The DUF3077 domain-containing protein from Pseudomonas poses a problem of mixed chemistry: its helices expose leucine, isoleucine and phenylalanine beside charged and polar groups. A binder has to cover the greasy surface while leaving those groups either partnered or in water.

Target sequence: MSDVKLNALSATHYYNGDDRAKRIIAVSAALELIASRASSADSVHLEQEFDNLNKYADQIQAAIQQR

Starting minibinder, 94 residues: SEEEEAEKASLKEQIKIYKNEKKRLKRIFKKLKKLLRKRLKAAESSPSAESAAGKAKIKRIKSILRMLESLEEEHEEFIEEMIAEVEEELEALQ

A model of the two together, with the target as the first chain:
Amino acid sequence: MSDVKLNALSATHYYNGDDRAKRIIAVSAALELIASRASSADSVHLEQEFDNLNKYADQIQAAIQQR
Amino acid sequence: SEEEEAEKASLKEQIKIYKNEKKRLKRIFKKLKKLLRKRLKAAESSPSAESAAGKAKIKRIKSILRMLESLEEEHEEFIEEMIAEVEEELEALQ
Repeated sequence: MSDVKLNALSATHYYNGDDRAKRIIAVSAALELIASRASSADSVHLEQEFDNLNKYADQIQAAIQQR
Repeated sequence: SEEEEAEKASLKEQIKIYKNEKKRLKRIFKKLKKLLRKRLKAAESSPSAESAAGKAKIKRIKSILRMLESLEEEHEEFIEEMIAEVEEELEALQ
């Protein structure tokens, strides 16, 4: 239930939002990914994950925009 | 009218979803900052803290924490702006 509501909200605001909104949404998704990975095991790569934050956000935007 | 009542219900649901998103993001930022603060404390207490590599690690973790604080402020502002826009639209119908 909550995942469906979150996905619909994020997609709607991404589609209708300006570049700032699009980036904020993509970065938040990337941060959630990093937090999920940090929960699963010894997070010895945590600083490295943050080096990749912009890359993850770029990939998320590219996947949504179908570039 | 029935259309107005349906629109009001949709707007109220949007506000609820945004407030839940705000809580979710707060939890994500809190978790990441807690993990990084634990790593910082360990790096500062390490026998190698005064080495070039140790100092670089400490600076790197501090830089990430500063970035997270900035992102948290930006994300909270964004969500509050979205809530305010929906609340204005809802008030205009009432």

All structures and changes in binding here come from computation, not measurement. Binder helix 1 runs past target Leu9, Leu31 and Leu46, and helix 2 returns over target Phe50, Val27 and Ile24. Each trial modifies the template, meaning the best design so far. Residues belong to the binder unless marked as the target's.

Trial 1. The takeaway for p.Leu35Phe is that predicted binding holds about steady. Leu35 grazes target Ala38 and Leu46, while the larger ring rests against both and target Ser39. Lys31, however, loses its hydrogen bond to the backbone of target Ala35, perhaps cancelling the gain. The template stays.

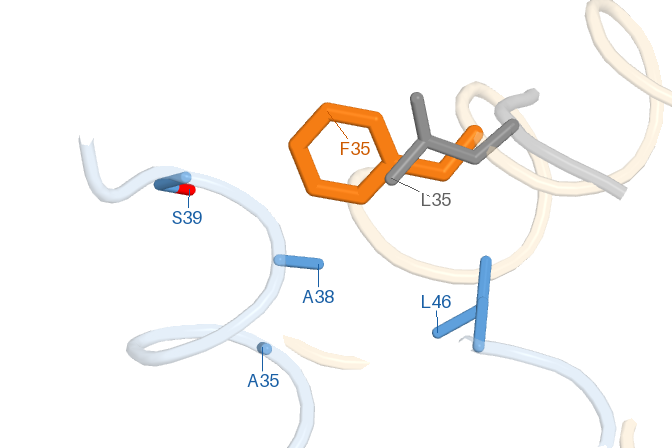
p.Leu35Phe beside target Ala35, Ala38, Ser39 and Leu46, with the old side chain gray, the new one orange and target residues blue. The close-ups each come from a single predicted structure, whose polar contacts are dashed; the description keeps to bonds found in a majority of the models.

Trial 2. Note on p.Leu32His + p.Ile61Leu + p.Glu81Leu: predicted binding goes down sharply. His32 hydrogen-bonds to the backbone of target Leu31, but puts a polar ring against target Ala35 and Phe50. Leu61 still meets target Glu47, while Leu81 forfeits the salt bridge to target Arg20. Both buried polarity and the lost charge pair may contribute.

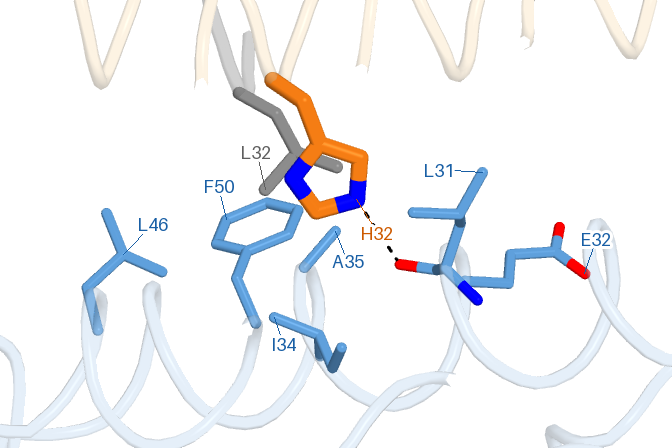
p.Leu32His among target Leu31, Ile34, Ala35 and Phe50.

Trial 3. Note: p.Glu21Gln + p.Ile64Val + p.Leu68Phe is expected to weaken the complex greatly. In the template, Ile64 and Leu68 lie against target Phe50, and Glu21 has no lasting partner. The variant cannot be placed reliably, so disturbed packing around that ring is only a guess.

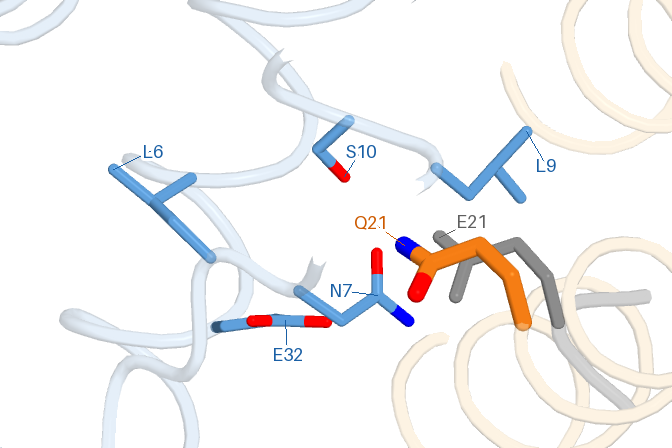
p.Glu21Gln near target Asn7, Leu9 and Ser10.

Trial 4. Judged against the template, p.Ile64Val + p.Leu68Val + p.Phe78Leu confers diminished predicted binding. The valines still reach target Phe50, and Leu78 trades target Ala21 for Arg20. The binder shifts, gaining some contacts but parting Leu36 from target Phe50 and breaking the Arg39 salt bridge to target Glu47. Smaller side chains may seat the helices less snugly.

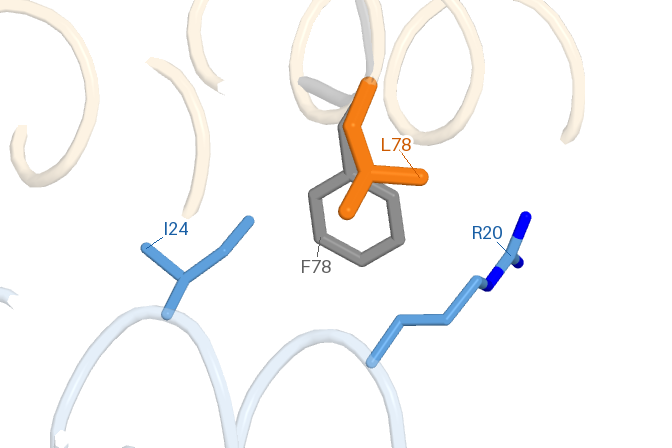
p.Phe78Leu by target Arg20 and Ile24, with the old binder laid onto the new pose.

Trial 5. With p.Leu36Phe in place, the modelled binder appears to underperform the template. Phe36 keeps leucine's contacts with target Leu46 and Phe50 and adds target Glu47, so contacts alone do not explain the loss. Leucine's size and shape may simply fit better.

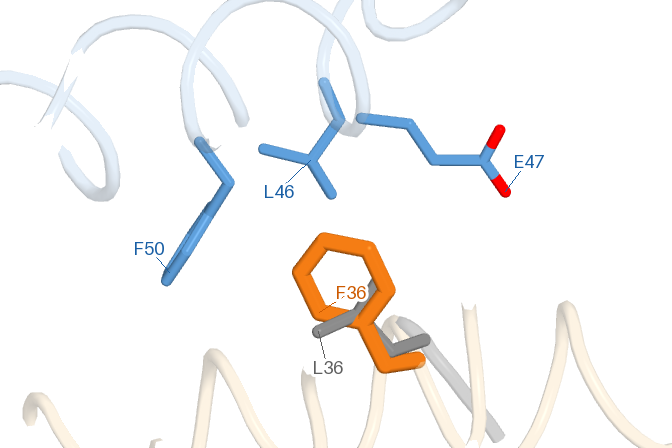
p.Leu36Phe against target Leu46, Glu47 and Phe50.

Trial 6. On this prediction, p.Arg24Lys + p.Leu68Phe + p.Glu81Val would make binding much weaker. No trustworthy arrangement emerges. The template pairs Arg24 with target Glu32 and Glu81 with target Arg20; lysine keeps its charge, but valine has none. Phe68 also features in trial 3, hinting at crowding beside target Phe50 without proving it.

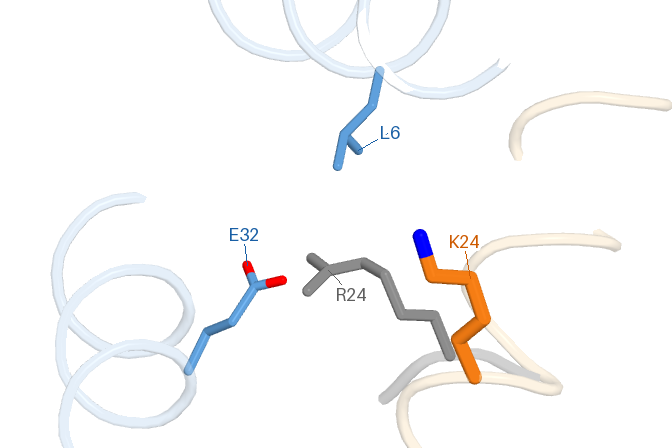
p.Arg24Lys near target Leu6 and Glu32, with the variant laid onto the earlier pose.

Trial 7. The takeaway for p.Ile17Lys + p.Arg24Phe + p.Leu36Ala is that computed binding deteriorates badly. The new contacts are uncertain because the binder finds no convincing position. Plausible costs are a charge beside target Leu9, no salt bridge to target Glu32, and less cover for target Leu46 and Phe50.

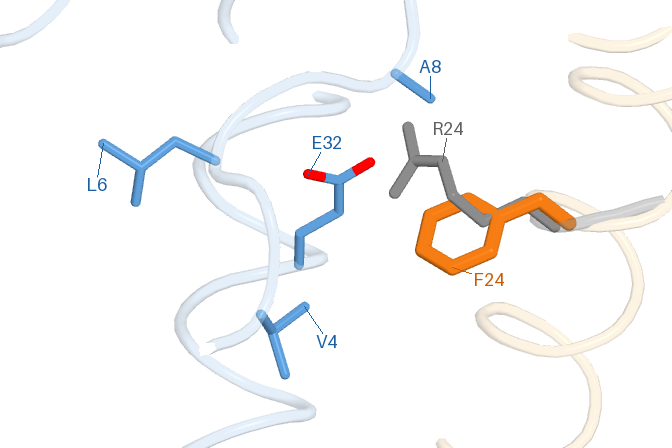
p.Arg24Phe near target Val4, Leu6, Ala8 and Glu32.

Trial 8. Note on p.Glu13Leu + p.Glu74Arg + p.Glu77Arg: predicted binding roughly stays put. The binder moves, bringing Leu13, Gln14 and Ile17 onto target Asn16. Meanwhile position 74 leaves target Ile24, Leu36 leaves target Phe50, and Lys31 loses its hydrogen bonds. Gains and losses seem to balance, and the template stands.

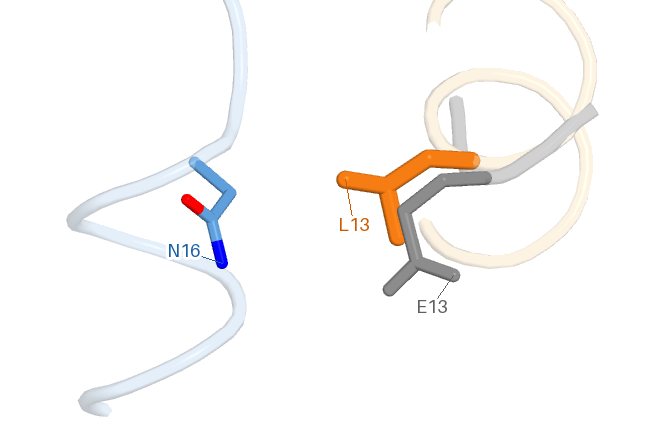
p.Glu13Leu beside target Asn16, with the old binder laid onto the new pose.

Trial 9. Note: p.Glu74Asp is expected to leave the complex essentially unchanged. The shorter acid only skims target Ile24, where glutamate rests more fully, while Phe78 and Ile79 pick up target Leu9. The extra methylene looks dispensable, but the template keeps it.

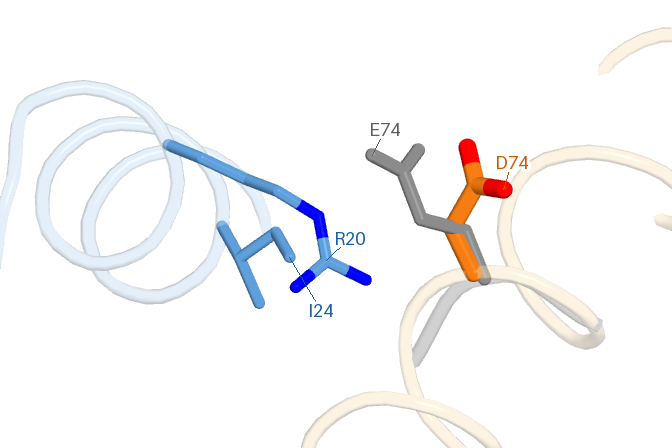
p.Glu74Asp beside target Arg20 and Ile24.

Trial 10. Judged against the template, p.Arg24Phe + p.Lys31Leu + p.Ile64Asn confers greatly diminished predicted binding. Phe24 touches target Glu32 but cannot pair with its charge, and Leu31 gives up hydrogen bonds to target Ala35 and Ser39. Asn64 sets a polar amide against target Phe50. Any of these mismatches could matter.

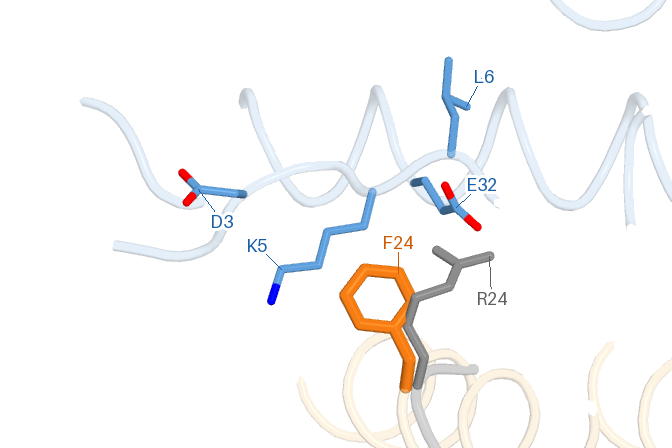
p.Arg24Phe near target Asp3, Lys5, Leu6 and Glu32.

Trial 11. With p.Arg60Met + p.Ile64Asn + p.Leu71Ile in place, the binder is predicted to underperform the template. Neutral Met60 loses the salt bridge to target Asp51, and Asn64 lets go of target Glu47 while still facing target Phe50. These seem likelier causes than Ile71, which preserves contact with target Val27.

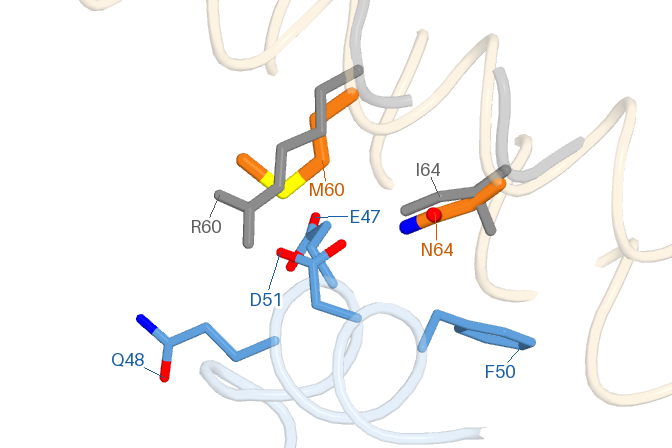
p.Ile64Asn + p.Arg60Met by target Glu47, Gln48, Phe50 and Asp51.

Trial 12. On this prediction, p.Tyr18Asp + p.Lys57His + p.Phe78Tyr would make binding stronger. Asp18 preserves the hydrogen bond to target His13, which Met82 now also touches. His57 hydrogen-bonds to target Glu47, which lysine hardly reaches, and Tyr78 extends its ring's contacts to target Arg20. Better polar matching may help, though no replacement is tested alone. This becomes the template.

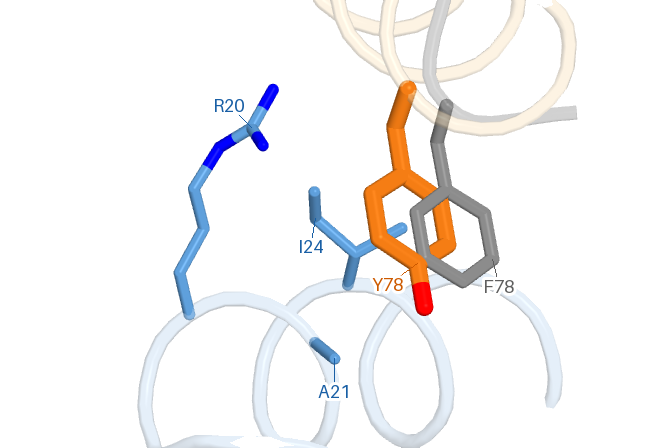
p.Phe78Tyr against target Arg20, Ala21 and Ile24.

Trial 13. The takeaway for p.Leu25Met is that predicted binding improves. Leu25 only brushes target Ser28, whereas the longer, flexible methionine settles against it, probably filling a gap. Elsewhere Tyr78 gains target Ile25 and His75 eases off target Ile24. Met25 is carried forward.

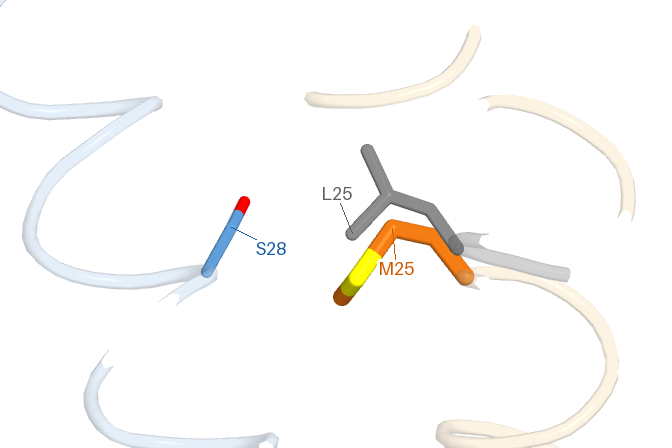
p.Leu25Met beside target Ser28.

Trial 14. Note on p.Ile28Val + p.Ala53Pro + p.Glu74Asp: computed binding stays about level. Val28 retains target Leu31 and Glu32, Asp74 retains the salt bridge that Glu74 now makes to target Arg20, and Pro53 has no stable partner. The shorter side chains apparently do the same jobs. None is adopted.

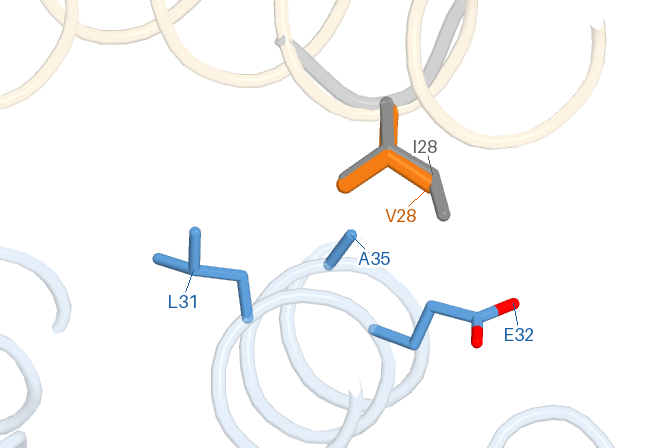
p.Ile28Val among target Leu31, Glu32 and Ala35.

Trial 15. Note: p.His57Lys + p.His75Tyr + p.Glu76Asn is expected to leave the complex about as stable as before. Positions 75 and 76 engage the target little or not at all. Restoring Lys57 removes the hydrogen bond to target Glu47, so that bond may be minor, or offset as Leu68 gains target Leu31. The template is retained.

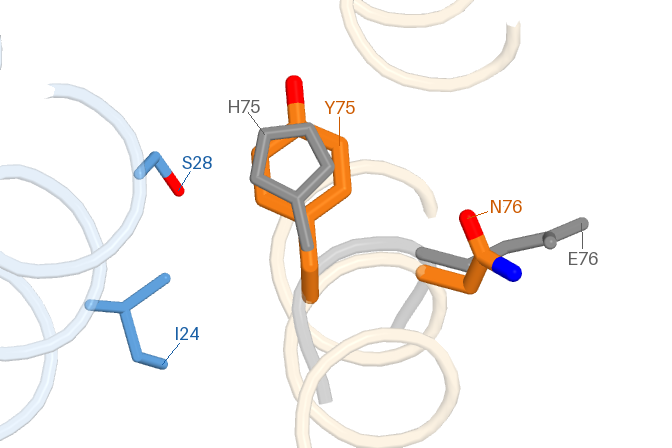
p.His75Tyr + p.Glu76Asn near target Ile24 and Ser28.

Trial 16. Judged against the template, p.Glu21Asn + p.Arg39Ala + p.Met82Ile confers improved predicted binding. Asn21, whose amide can both donate and accept hydrogen bonds, engages target Asn7 and Ser10, and Ile82 sits more fully on target His13. Ala39 surrenders arginine's bonds to target Ser43 and Glu47, and Lys31 loses target Ser39. The gains apparently outweigh this, and all three replacements enter the template.

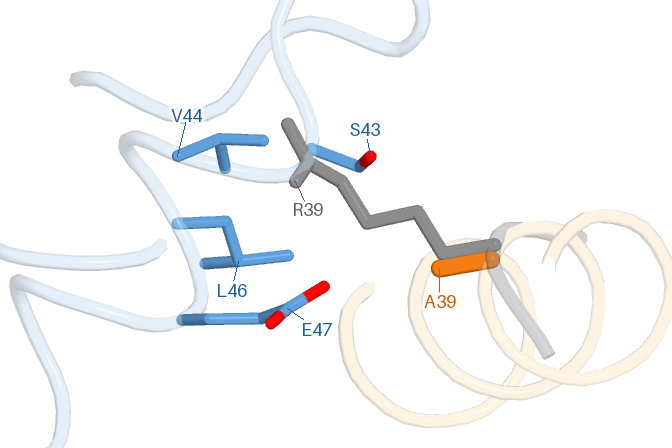
p.Arg39Ala near target Ser43, Val44, Leu46 and Glu47.

Trial 17. With p.Arg60Lys + p.Met67Leu + p.Gln94Asn in place, the modelled binder appears to match the template, which stays. Lys60 drops target Glu47, Leu67 withdraws from target Phe50, and Asn94 makes no lasting contact. The surviving salt bridge from Lys60 to target Asp51 may be enough at that position.

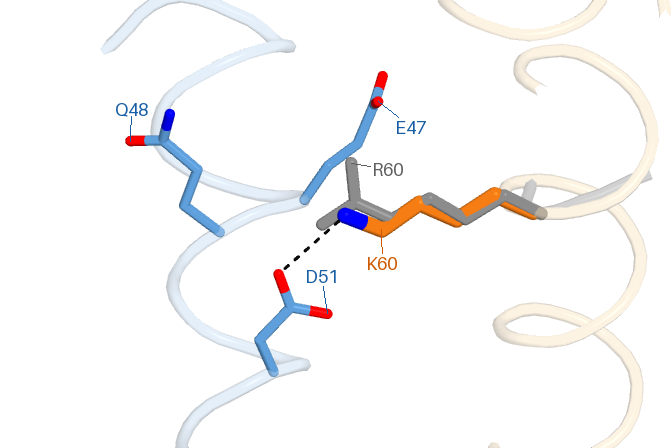
p.Arg60Lys by target Glu47, Gln48 and Asp51.

Trial 18. On this prediction, p.Lys31Tyr + p.Leu36Tyr + p.Tyr78Trp would make binding weaker. Tyr31 loses the backbone hydrogen bond to target Ala35, Tyr36 gains one to target Leu46, and Trp78 keeps the same partners. Nearby, Ile28, Leu32 and Leu35 lose target Ala35, Phe50 and Ser40 respectively, suggesting that bulky rings disturb the seating of helix 1.

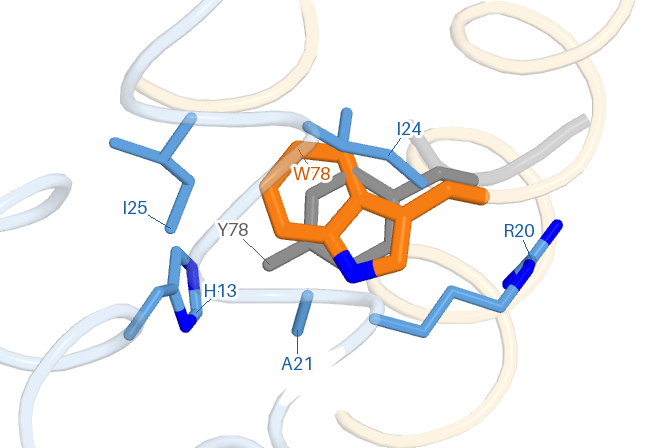
p.Tyr78Trp among target Ala21, Ile24 and Ile25.

The best design is that of trial 16, predicted to bind far better than the start, with a confidently modelled interface. It carries p.Tyr18Asp + p.Glu21Asn + p.Leu25Met + p.Arg39Ala + p.Lys57His + p.Phe78Tyr + p.Met82Ile.

Final sequence: SEEEEAEKASLKEQIKIDKNNKKRMKRIFKKLKKLLRKALKAAESSPSAESAAGKAHIKRIKSILRMLESLEEEHEEYIEEIIAEVEEELEALQ

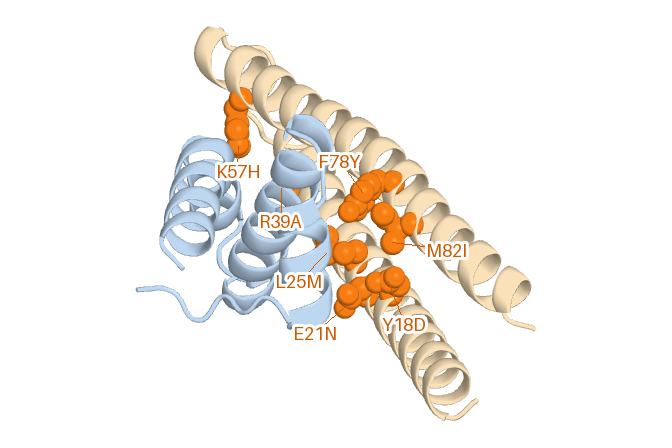
The final complex, with the target pale blue, the binder pale orange and side chains that differ from the start as orange spheres.

The predictions favor an aliphatic core: Leu32, Leu36, Ile64 and Leu68 around target Phe50, isoleucine or valine at 28 on target Leu31, and Met25 reaching target Ser28. Tyr78 covers target Ile24, and Ile82 rests on target His13. Around this core they favor complementary charges, with Arg24 facing target Glu32, a cation at 60 facing target Asp51, and an acid near target Arg20. Asp18, Asn21 and Lys31 supply hydrogen bonds, while the long arginine at 39 can go.

They disfavor aromatic bulk at 36 and, less certainly because those replacements come in groups, a ring at 24 or 68 or polar side chains at 32 or 64. This target appears to want snug nonpolar packing at the center and well-matched polar partners at the rim.